# Recognizing a Helix and Its Flanks on a CHCH-Domain Protein: An Antibody Case Study

The target is coiled-coil-helix-coiled-coil-helix domain-containing protein 7 from the bee genus Osmia, in a sequence that may be only one domain of it. The binder is an antibody Fv, a heavy-chain and a light-chain variable domain. Residues are numbered sequentially along each chain, not by an antibody scheme. Every structure and every effect on binding described here was computed by a prediction model; these are reasonable estimates, not measurements.

Target sequence: MSKFKERAEQNLNARKQFTRNQEVENPCWKEHNISLKCLDKNNYDYEKCTLHFENYKTCKTFWKHVVTDRTIRNIQPALPLPEDREKVKAQYFS

Starting binder: VH: QVQLQESGPGLVKPSETLSLTCTVSGGSDDFAISTWIRQPPGKGLEWIGYILLEGLFHYNPSLKSRVTISVDTSKSQFSLKLSSVTAADTAVYYCATITETGGSPKNVSIVWGHGTTVTVSS VL: DIQMTQSPSSVSASVGDRVTITCRASQGIGGALAWYQQKPGKAPKLLIYAASKLQSGVPSRFSGSGSGTDFTLTISSLQPEDFATYYCQQLFYPPYTFGQGTKVEIK

Folding the sequences together gives this model.
């Protein structure tokens, strides 16, 4: 019983670490997954998922511009950590 | 490298709308924080505002009710409209953007246009 | 609004002199400061960004230092092409205000 519980907890922790690494590196991780999920549900019919692709592109463009801006402003890290992203995003809305 | 050029009417009547376009050339499609700055004759620089993406902008509070900045990425252009102009709006107007230099994300620059003179005269 | 105050307003110097220009922010801006050079009839040109990072293509005689509220642009050995007006700009919080400028003139 305890050995099976220990393995399950280790597997869950590994999944959590993988998800964290993806979120740190890709600020558009959710938008990317939504696009992939749409493709899986529609037998890879790209035209049915166009809005999700455009949303992902818009997200990537936004964060690329934010990273460029924060680099010139000497703000570290240039790509905000996942927990800071909503606060940072709000700075670009008037 | 990346080059910016302002265009628009050099003479505008009081109470009308000043309208300028900045054309970005000589680089990737990558330009960020598309900005307008002005310099009245013999005076210093005044930041007008920027746009990051459509709907994502900041304007100088001293001008904000009169300012609209727009971007058209398909034409590699962004624009300034300043409504209800007076003689106080006479200045050289500059566009500027942040870009990557030398094709490296670690090398950034603020690139300015050449400036265009706008005179508000009755 | 964050006010940026430059000093001196002007400086007379000879070729080869060390020139120091200061910029003070009315509140802390971390390192979010840029320095520009402007010659008559020309657009400003970026020299320094992030307080101390030299822009590509700018001669190494230009350097920047400071953080918080007090910043310095130094020209270690003034050259004939360096006679211009210099501006600082804070990039910490909109509106992204400029200093009033410092004119560097031939003595």
């Amino acid at each position: 019983m305890s050995k099976f519980k220990e393995r399950a907890e280790q597997n869950l922790n590994a999944r959590k670490q993988f998800t964290r690494n993806q979120e740190v590196e890709n600020p558009c991780w959710k938008e990317h997954n939504i696009s992939l999920k749409c493709l899986d549900k529609n037998n890879y019919d790209y035209e049915k998922c166009t809005l999700h692709f455009e949303n992902y592109k818009t997200c990537k463009t936004f964060w690329k511009h934010v990273v460029t801006d924060r680099t010139i402003r000497n703000i570290q890290p240039a790509l905000p950590l996942p927990e800071d992203r909503e606060k940072v995003k709000a700075q670009y809305f008037s | 490298q990346v080059q910016l050029q302002e265009s628009g009417p050099g003479l505008v009547k009081p109470s009308e709308t000043l309208s300028l376009t900045c054309t970005v050339s000589g680089g990737s499609d990558d330009f960020a924080i598309s900005t307008w700055i002005r310099q009245p004759p013999g005076k210093g620089l005044e930041w007008i505002g920027y746009i990051l993406l459509e709907g994502l902008f900041h304007y100088n509070p001293s001008l904000k009710s009169r300012v609209t900045i727009s971007v058209d990425t398909s034409k590699s252009q962004f624009s300034l409209k300043l409504s209800s102009v007076t003689a106080a709006d006479t200045a050289v107007y500059y566009c500027a953007t942040i870009t990557e230099t030398g094709g490296s994300p670690k090398n950034v620059s603020i690139v300015w246009g050449h400036g265009t003179t706008v005179t508000v005269s009755s | 609004d964050i006010q940026m105050t430059q000093s001196p307003s002007s400086v007379s110097a000879s070729v080869g002199d060390r020139v120091t220009i200061t910029c003070r922010a009315s509140q802390g801006i971390g390192g979010a400061l840029a320095w520009y050079q402007q010659k008559p009839g020309k657009a400003p040109k970026l020299l320094i960004y992030a307080a101390s990072k030299l822009q590509s293509g700018v001669p190494s005689r230009f350097s920047g230092s400071g953080s918080g509220t007090d910043f310095t642009l130094t020209i270690s050995s003034l050259q004939p092409e360096d006679f211009a007006t210099y501006y600082c700009q804070q990039l910490f919080y909109p509106p992204y205000t400029f200093g009033q400028g410092t004119k560097v003139e031939i003595k």

## The site

The binding site centers on a target helix running from T61 to R73. One stretch of it offers F62, K64, H65 and T68; further along come D69, I72 and R73. Beside it lie the loop residues N74, I75, A78 and L79, and a second short segment, Q91 to S94. The surface is therefore mixed: greasy at F62, I72 and F93, positively charged at K64 and R73, and polar along exposed backbone.

In the starting model, heavy-chain L52, L53 and L56 cover F62 and its neighbors, while heavy-chain D30 pairs with K64. Heavy-chain I98, V108 and I110 gather around I72. The light chain sits over the end of the helix, near R73 and N74. Each design below changes one residue of the best design so far.

## Heavy-chain I33Q

The I33Q variant was built from the starting design, the best so far. Toward the target, it was predicted to be the weaker binder. Residue 33 lies in the first heavy-chain loop, CDR-H1, where the isoleucine rested against D69 of the target. The model could not place the glutamine with confidence, so its contacts are unknown. A likely reason for the loss is that a polar, flexible side chain gave up the greasy contact without a dependable replacement. The swap was dropped.

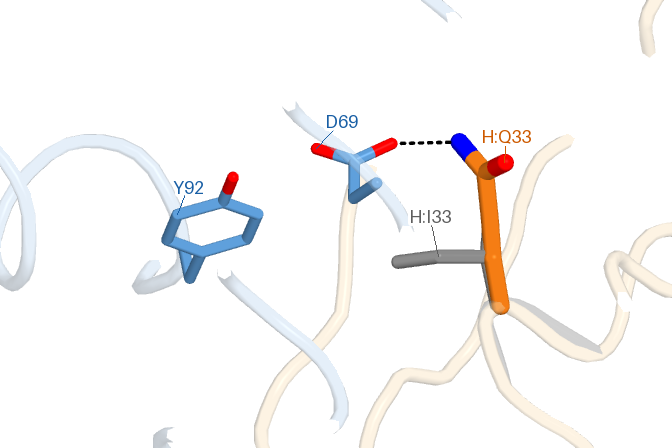
Close-up of heavy-chain I33Q near target residues D69 and Y92, with the old side chain in gray, the new one in orange and the target in blue. Throughout, dashed lines are the polar contacts of just the one model drawn; the text goes by what most predictions agree on, which may be fewer bonds.

## Heavy-chain K106Y

K106Y was expected to improve binding, and it became the best design so far. Position 106 is in CDR-H3, the third heavy-chain loop. The lysine had no lasting contact with the target, whereas the tyrosine lay against V67 and A78. Neighboring P105 also came to rest on V67, and D30 touched H65. The gain probably reflects a large aromatic side chain covering a nonpolar patch that the charged lysine had left unused.

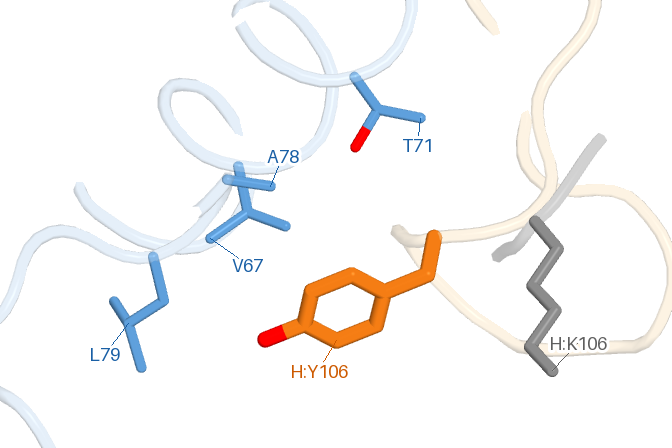
Close-up of heavy-chain K106Y with target residues V67, T71, A78 and L79.

## Light-chain L91I

L91I, when placed in the best design so far, was predicted to leave binding to the target about where it was. Residue 91 belongs to CDR-L3, the third light-chain loop, and its backbone hydrogen-bonds to R73 of the target. That bond survived the swap, and the isoleucine side chain also touched I72 and R73. Leucine and isoleucine are similar in size and equally nonpolar, which may be why little changed. The leucine was kept.

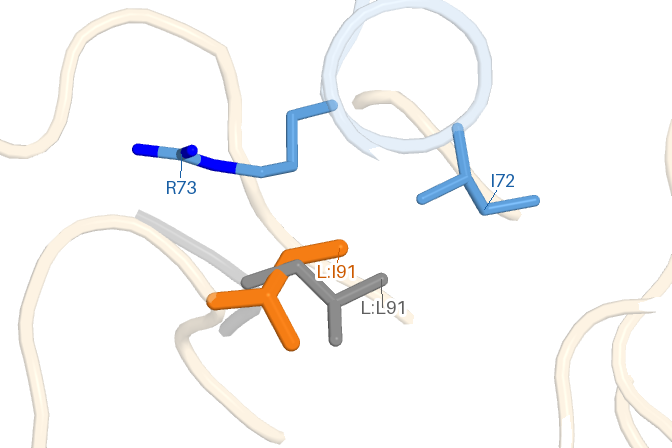
Close-up of light-chain L91I with target residues I72 and R73.

## Light-chain G31I

With the G31I variant adopted, the binder was predicted to hold the target more loosely, so the swap was not kept. Glycine 31, in the first light-chain loop, CDR-L1, made only slight contact with R73 and N74. The isoleucine did settle on N74, and light-chain K53 gained a hydrogen bond there, but neighboring light-chain A32 lost its contact with R73. Perhaps a bulky nonpolar side chain suits polar N74 poorly and disturbs its surroundings; the contacts alone do not settle the matter.

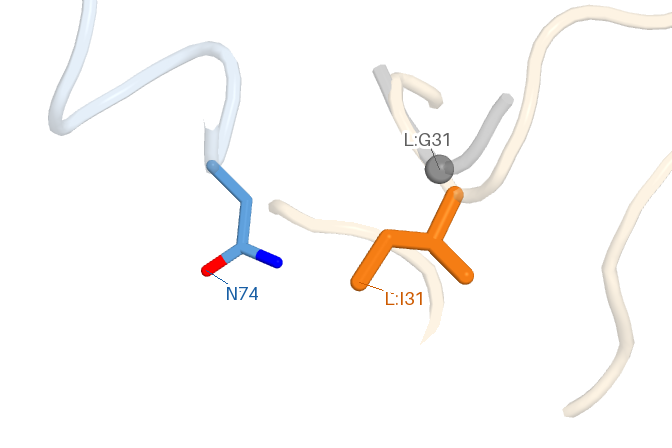
Close-up of light-chain G31I with target residue N74.

## Light-chain A32S

If A32S was engineered into this binder, the target was predicted to find it a tighter partner. The swap was carried forward alongside K106Y. In CDR-L1, the alanine had simply rested against R73. The serine's side chain instead formed a hydrogen bond to the backbone of R73, and the side chain of light-chain L91 now touched the same residue. The likely benefit is a small polar group meeting exposed polar backbone without demanding more room.

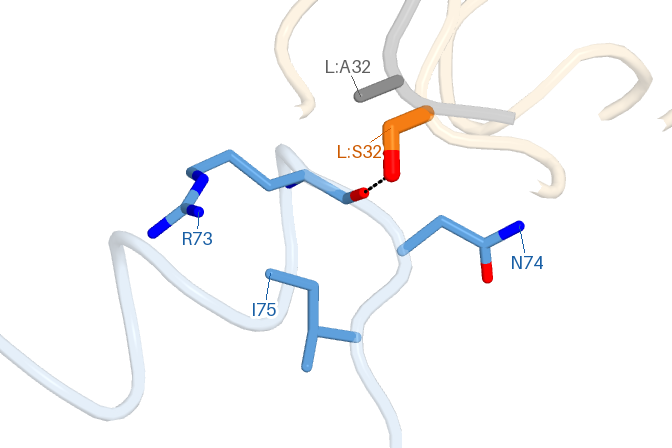
Close-up of light-chain A32S with target residues R73, N74 and I75.

## Light-chain S32W

The S32W variant was built from the best design so far, at the position just changed. Toward the target, it was predicted to be much the weaker binder. The serine had been hydrogen-bonded to the backbone of R73; the tryptophan could not be modelled in a trustworthy position. Its bulk is the probable problem, since the serine it replaced was small and already well matched to its polar partner. The serine stayed.

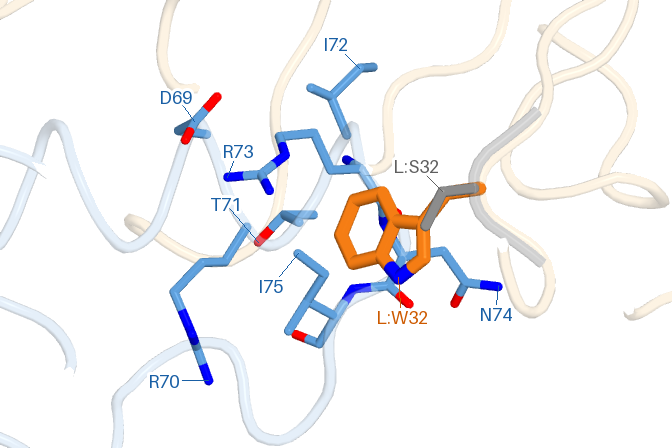
Close-up of light-chain S32W, laid onto the earlier design's pose, with target residues D69, R70, T71, I72, R73, N74 and I75.

## Heavy-chain E100I

E100I was expected to leave binding about as it was, and the glutamate was retained. In CDR-H3, the glutamate formed a salt bridge with K64 of the target. The isoleucine gave up that charge pairing but still lay against the same lysine. One plausible reading is that contact with the long nonpolar part of the lysine side chain made up for the lost attraction.

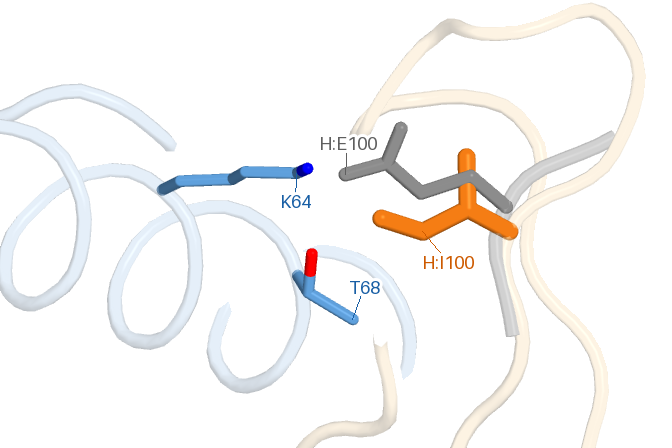
Close-up of heavy-chain E100I with target residues K64 and T68.

## Heavy-chain H58K

H58K, when placed in the best design so far, was predicted to shift binding to the target favorably, and it joined K106Y and A32S in the new best. Residue 58 is in CDR-H2, the second heavy-chain loop, facing the target's Q91 to S94 segment. The histidine only grazed Q91, Y92 and S94. The lysine's side chain hydrogen-bonded to the backbone of Q91 and S94, and to the S94 side chain too. Its longer reach and positive charge probably suit this cluster of polar groups.

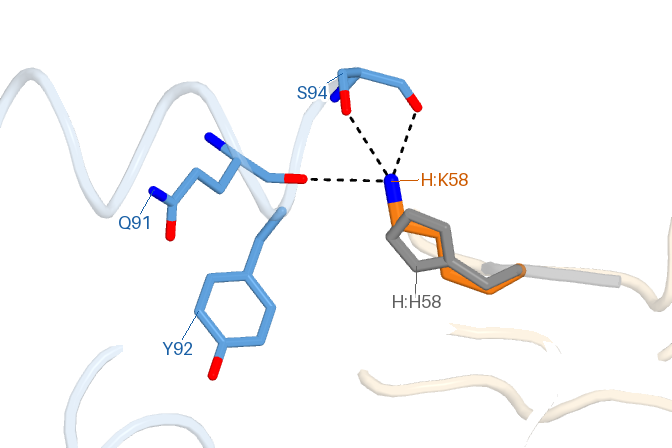
Close-up of heavy-chain H58K with target residues Q91, Y92 and S94.

## Heavy-chain I98L

With the I98L variant adopted, the binder was predicted to hold the target about as before, and the isoleucine remained. This CDR-H3 residue sat against T68 and I72. The leucine kept both contacts and added one with D69, while the backbone of heavy-chain A32 gained a hydrogen bond to H65. Those additions brought no clear predicted gain, perhaps because the two side chains are so alike in size and greasiness.

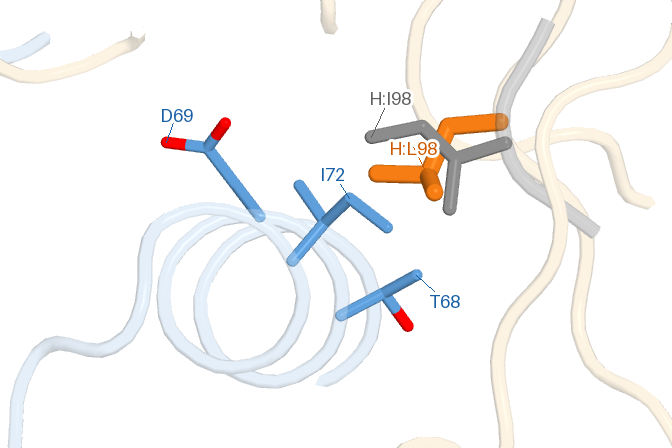
Close-up of heavy-chain I98L with target residues T68, D69 and I72.

## Heavy-chain K58L

If K58L was engineered into this binder, the target was predicted to find it a looser partner. The lysine in CDR-H2 had supplied hydrogen bonds to Q91 and S94; the leucine kept only a faint contact with S94. A nonpolar side chain cannot form such bonds, which likely explains the loss. Lysine was kept at position 58.

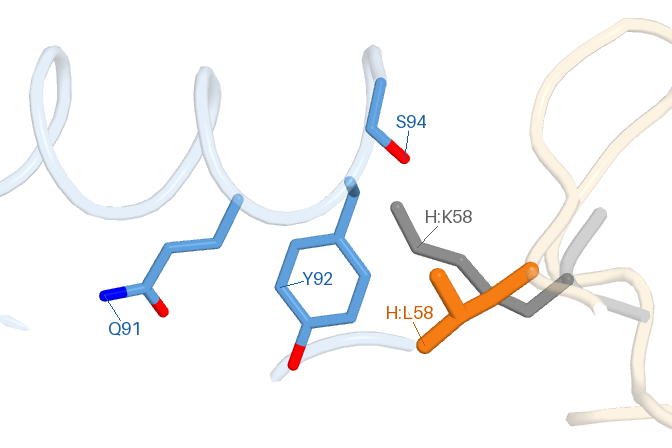
Close-up of heavy-chain K58L with target residues Q91, Y92 and S94.

## Heavy-chain G103D

The G103D variant was built from the best design so far. Toward the target, it was predicted to be neither clearly stronger nor clearly weaker. Neither the glycine nor the aspartate, at this place in CDR-H3, had a lasting contact with the target. With nothing nearby to attract or repel the new charge, a flat result is unsurprising. The glycine was left in place.

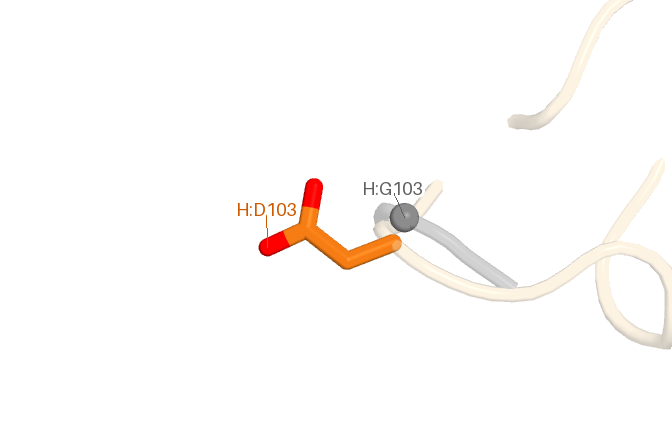
Close-up of heavy-chain G103D, where no target residue is close enough to be drawn.

## Light-chain G31K

G31K was expected to leave binding roughly unchanged, and glycine was kept. In this version of the binder, the backbone of G31 hydrogen-bonded to N74. With lysine that bond disappeared, leaving only slight contact with N74. Why the loss cost so little is not clear from the contacts; the bond may simply have been worth little.

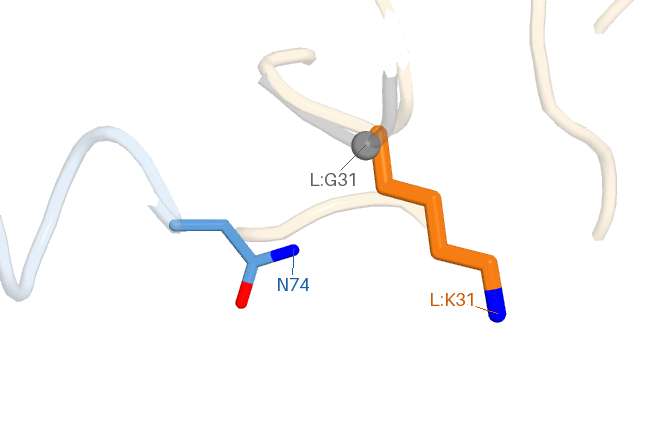
Close-up of light-chain G31K with target residue N74.

## Light-chain L91E

L91E, when placed in the best design so far, was predicted to shift binding to the target unfavorably, and by a wide margin. The leucine in CDR-L3 touched R73 with its side chain and hydrogen-bonded to it through its backbone. The glutamate could not be placed reliably, even though its negative charge might seem a match for the arginine. Putting a charge where a nonpolar side chain had sat beside I72 and R73 may have cost more than any attraction returned. The swap was rejected.

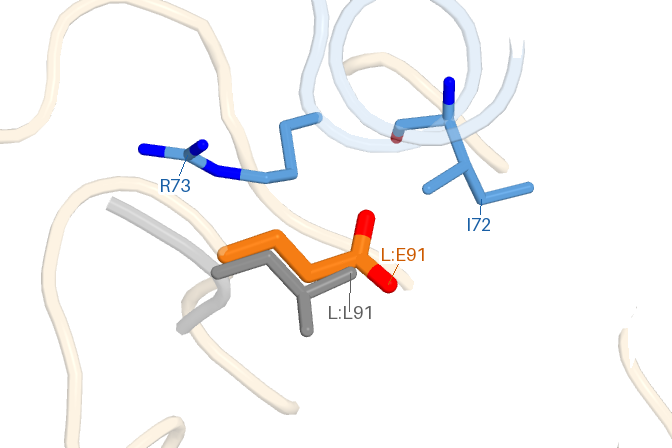
Close-up of light-chain L91E, laid onto the earlier design's pose, with target residues I72 and R73.

## Heavy-chain Y106M

With the Y106M variant adopted, the binder was predicted to hold the target much as before, and the tyrosine stayed. In CDR-H3, the tyrosine covered V67 and A78; the methionine kept only A78. Methionine is also sizeable and largely nonpolar, which may be enough here without an aromatic ring.

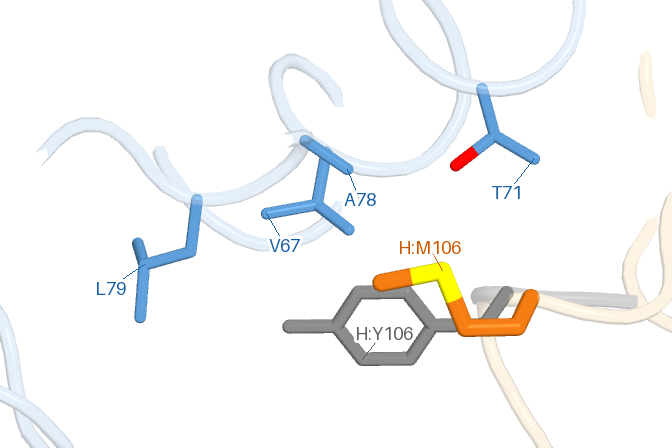
Close-up of heavy-chain Y106M with target residues V67, T71, A78 and L79.

## Light-chain Y49R

If Y49R was engineered into this binder, the target was predicted to find it a more or less unchanged partner. Residue 49 is in the light-chain framework, outside the loops, where the tyrosine lay against I72. The arginine's side chain hydrogen-bonded to the backbone of T71 instead, while heavy-chain V108 lost its contact with T68. One kind of contact probably stood in for another. The tyrosine was retained.

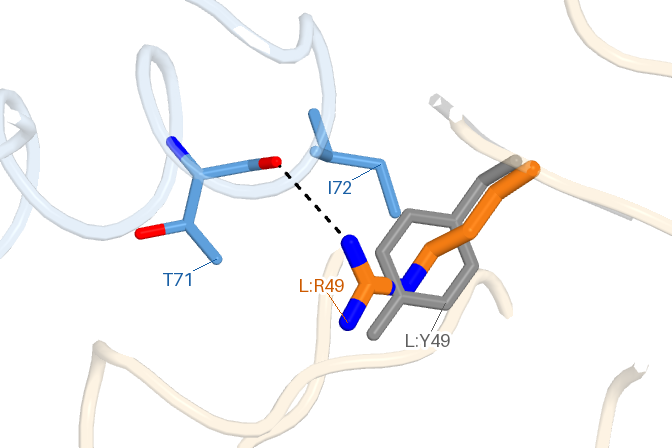
Close-up of light-chain Y49R with target residues T71 and I72.

## The final design

The overall best design carries three swaps: heavy-chain K106Y, light-chain A32S and heavy-chain H58K. It was predicted to bind far better than the starting design, with moderate confidence in the modelled interface.

Final binder: VH: QVQLQESGPGLVKPSETLSLTCTVSGGSDDFAISTWIRQPPGKGLEWIGYILLEGLFKYNPSLKSRVTISVDTSKSQFSLKLSSVTAADTAVYYCATITETGGSPYNVSIVWGHGTTVTVSS VL: DIQMTQSPSSVSASVGDRVTITCRASQGIGGSLAWYQQKPGKAPKLLIYAASKLQSGVPSRFSGSGSGTDFTLTISSLQPEDFATYYCQQLFYPPYTFGQGTKVEIK

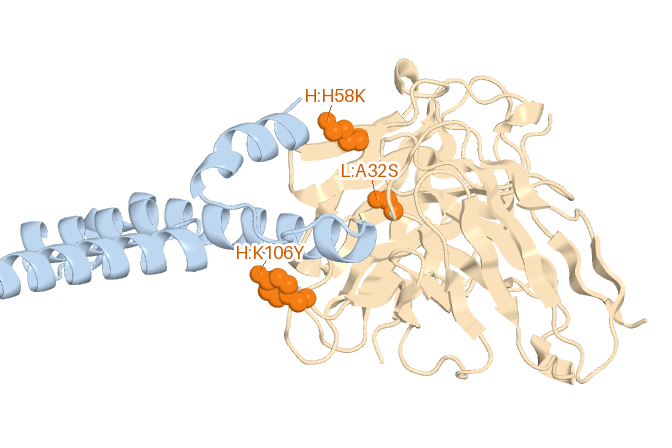
The whole final complex, with the target in pale blue, the binder in pale orange and the side chains that differ from the start as orange spheres.

## What this target wants from a binder

The predictions favor a side chain at each position that matches its own small part of the surface. At heavy-chain 106, facing V67 and A78, they favor a sizeable, largely nonpolar residue: tyrosine improved on lysine, and methionine did about as well. At heavy-chain 58, facing Q91 and S94, they favor lysine over both histidine and leucine, consistent with a need for a long side chain that can hydrogen-bond.

At light-chain 32, beside the backbone of R73, small and polar is favored; serine beat alanine, and tryptophan was far worse. At light-chain 91, leucine and isoleucine were interchangeable, but glutamate is to be avoided despite the nearby arginine. Heavy-chain 33 favors isoleucine over glutamine near D69, and heavy-chain 98 accepts either isoleucine or leucine against T68 and I72.

Other positions were more forgiving. Light-chain 31 tolerated lysine but not isoleucine, light-chain 49 accepted arginine, and heavy-chain 100 did not need its negative charge beside K64. The heavy-chain leucines at 52, 53 and 56, which cover F62 and its neighbors, look important from their contacts, but no swap tested them.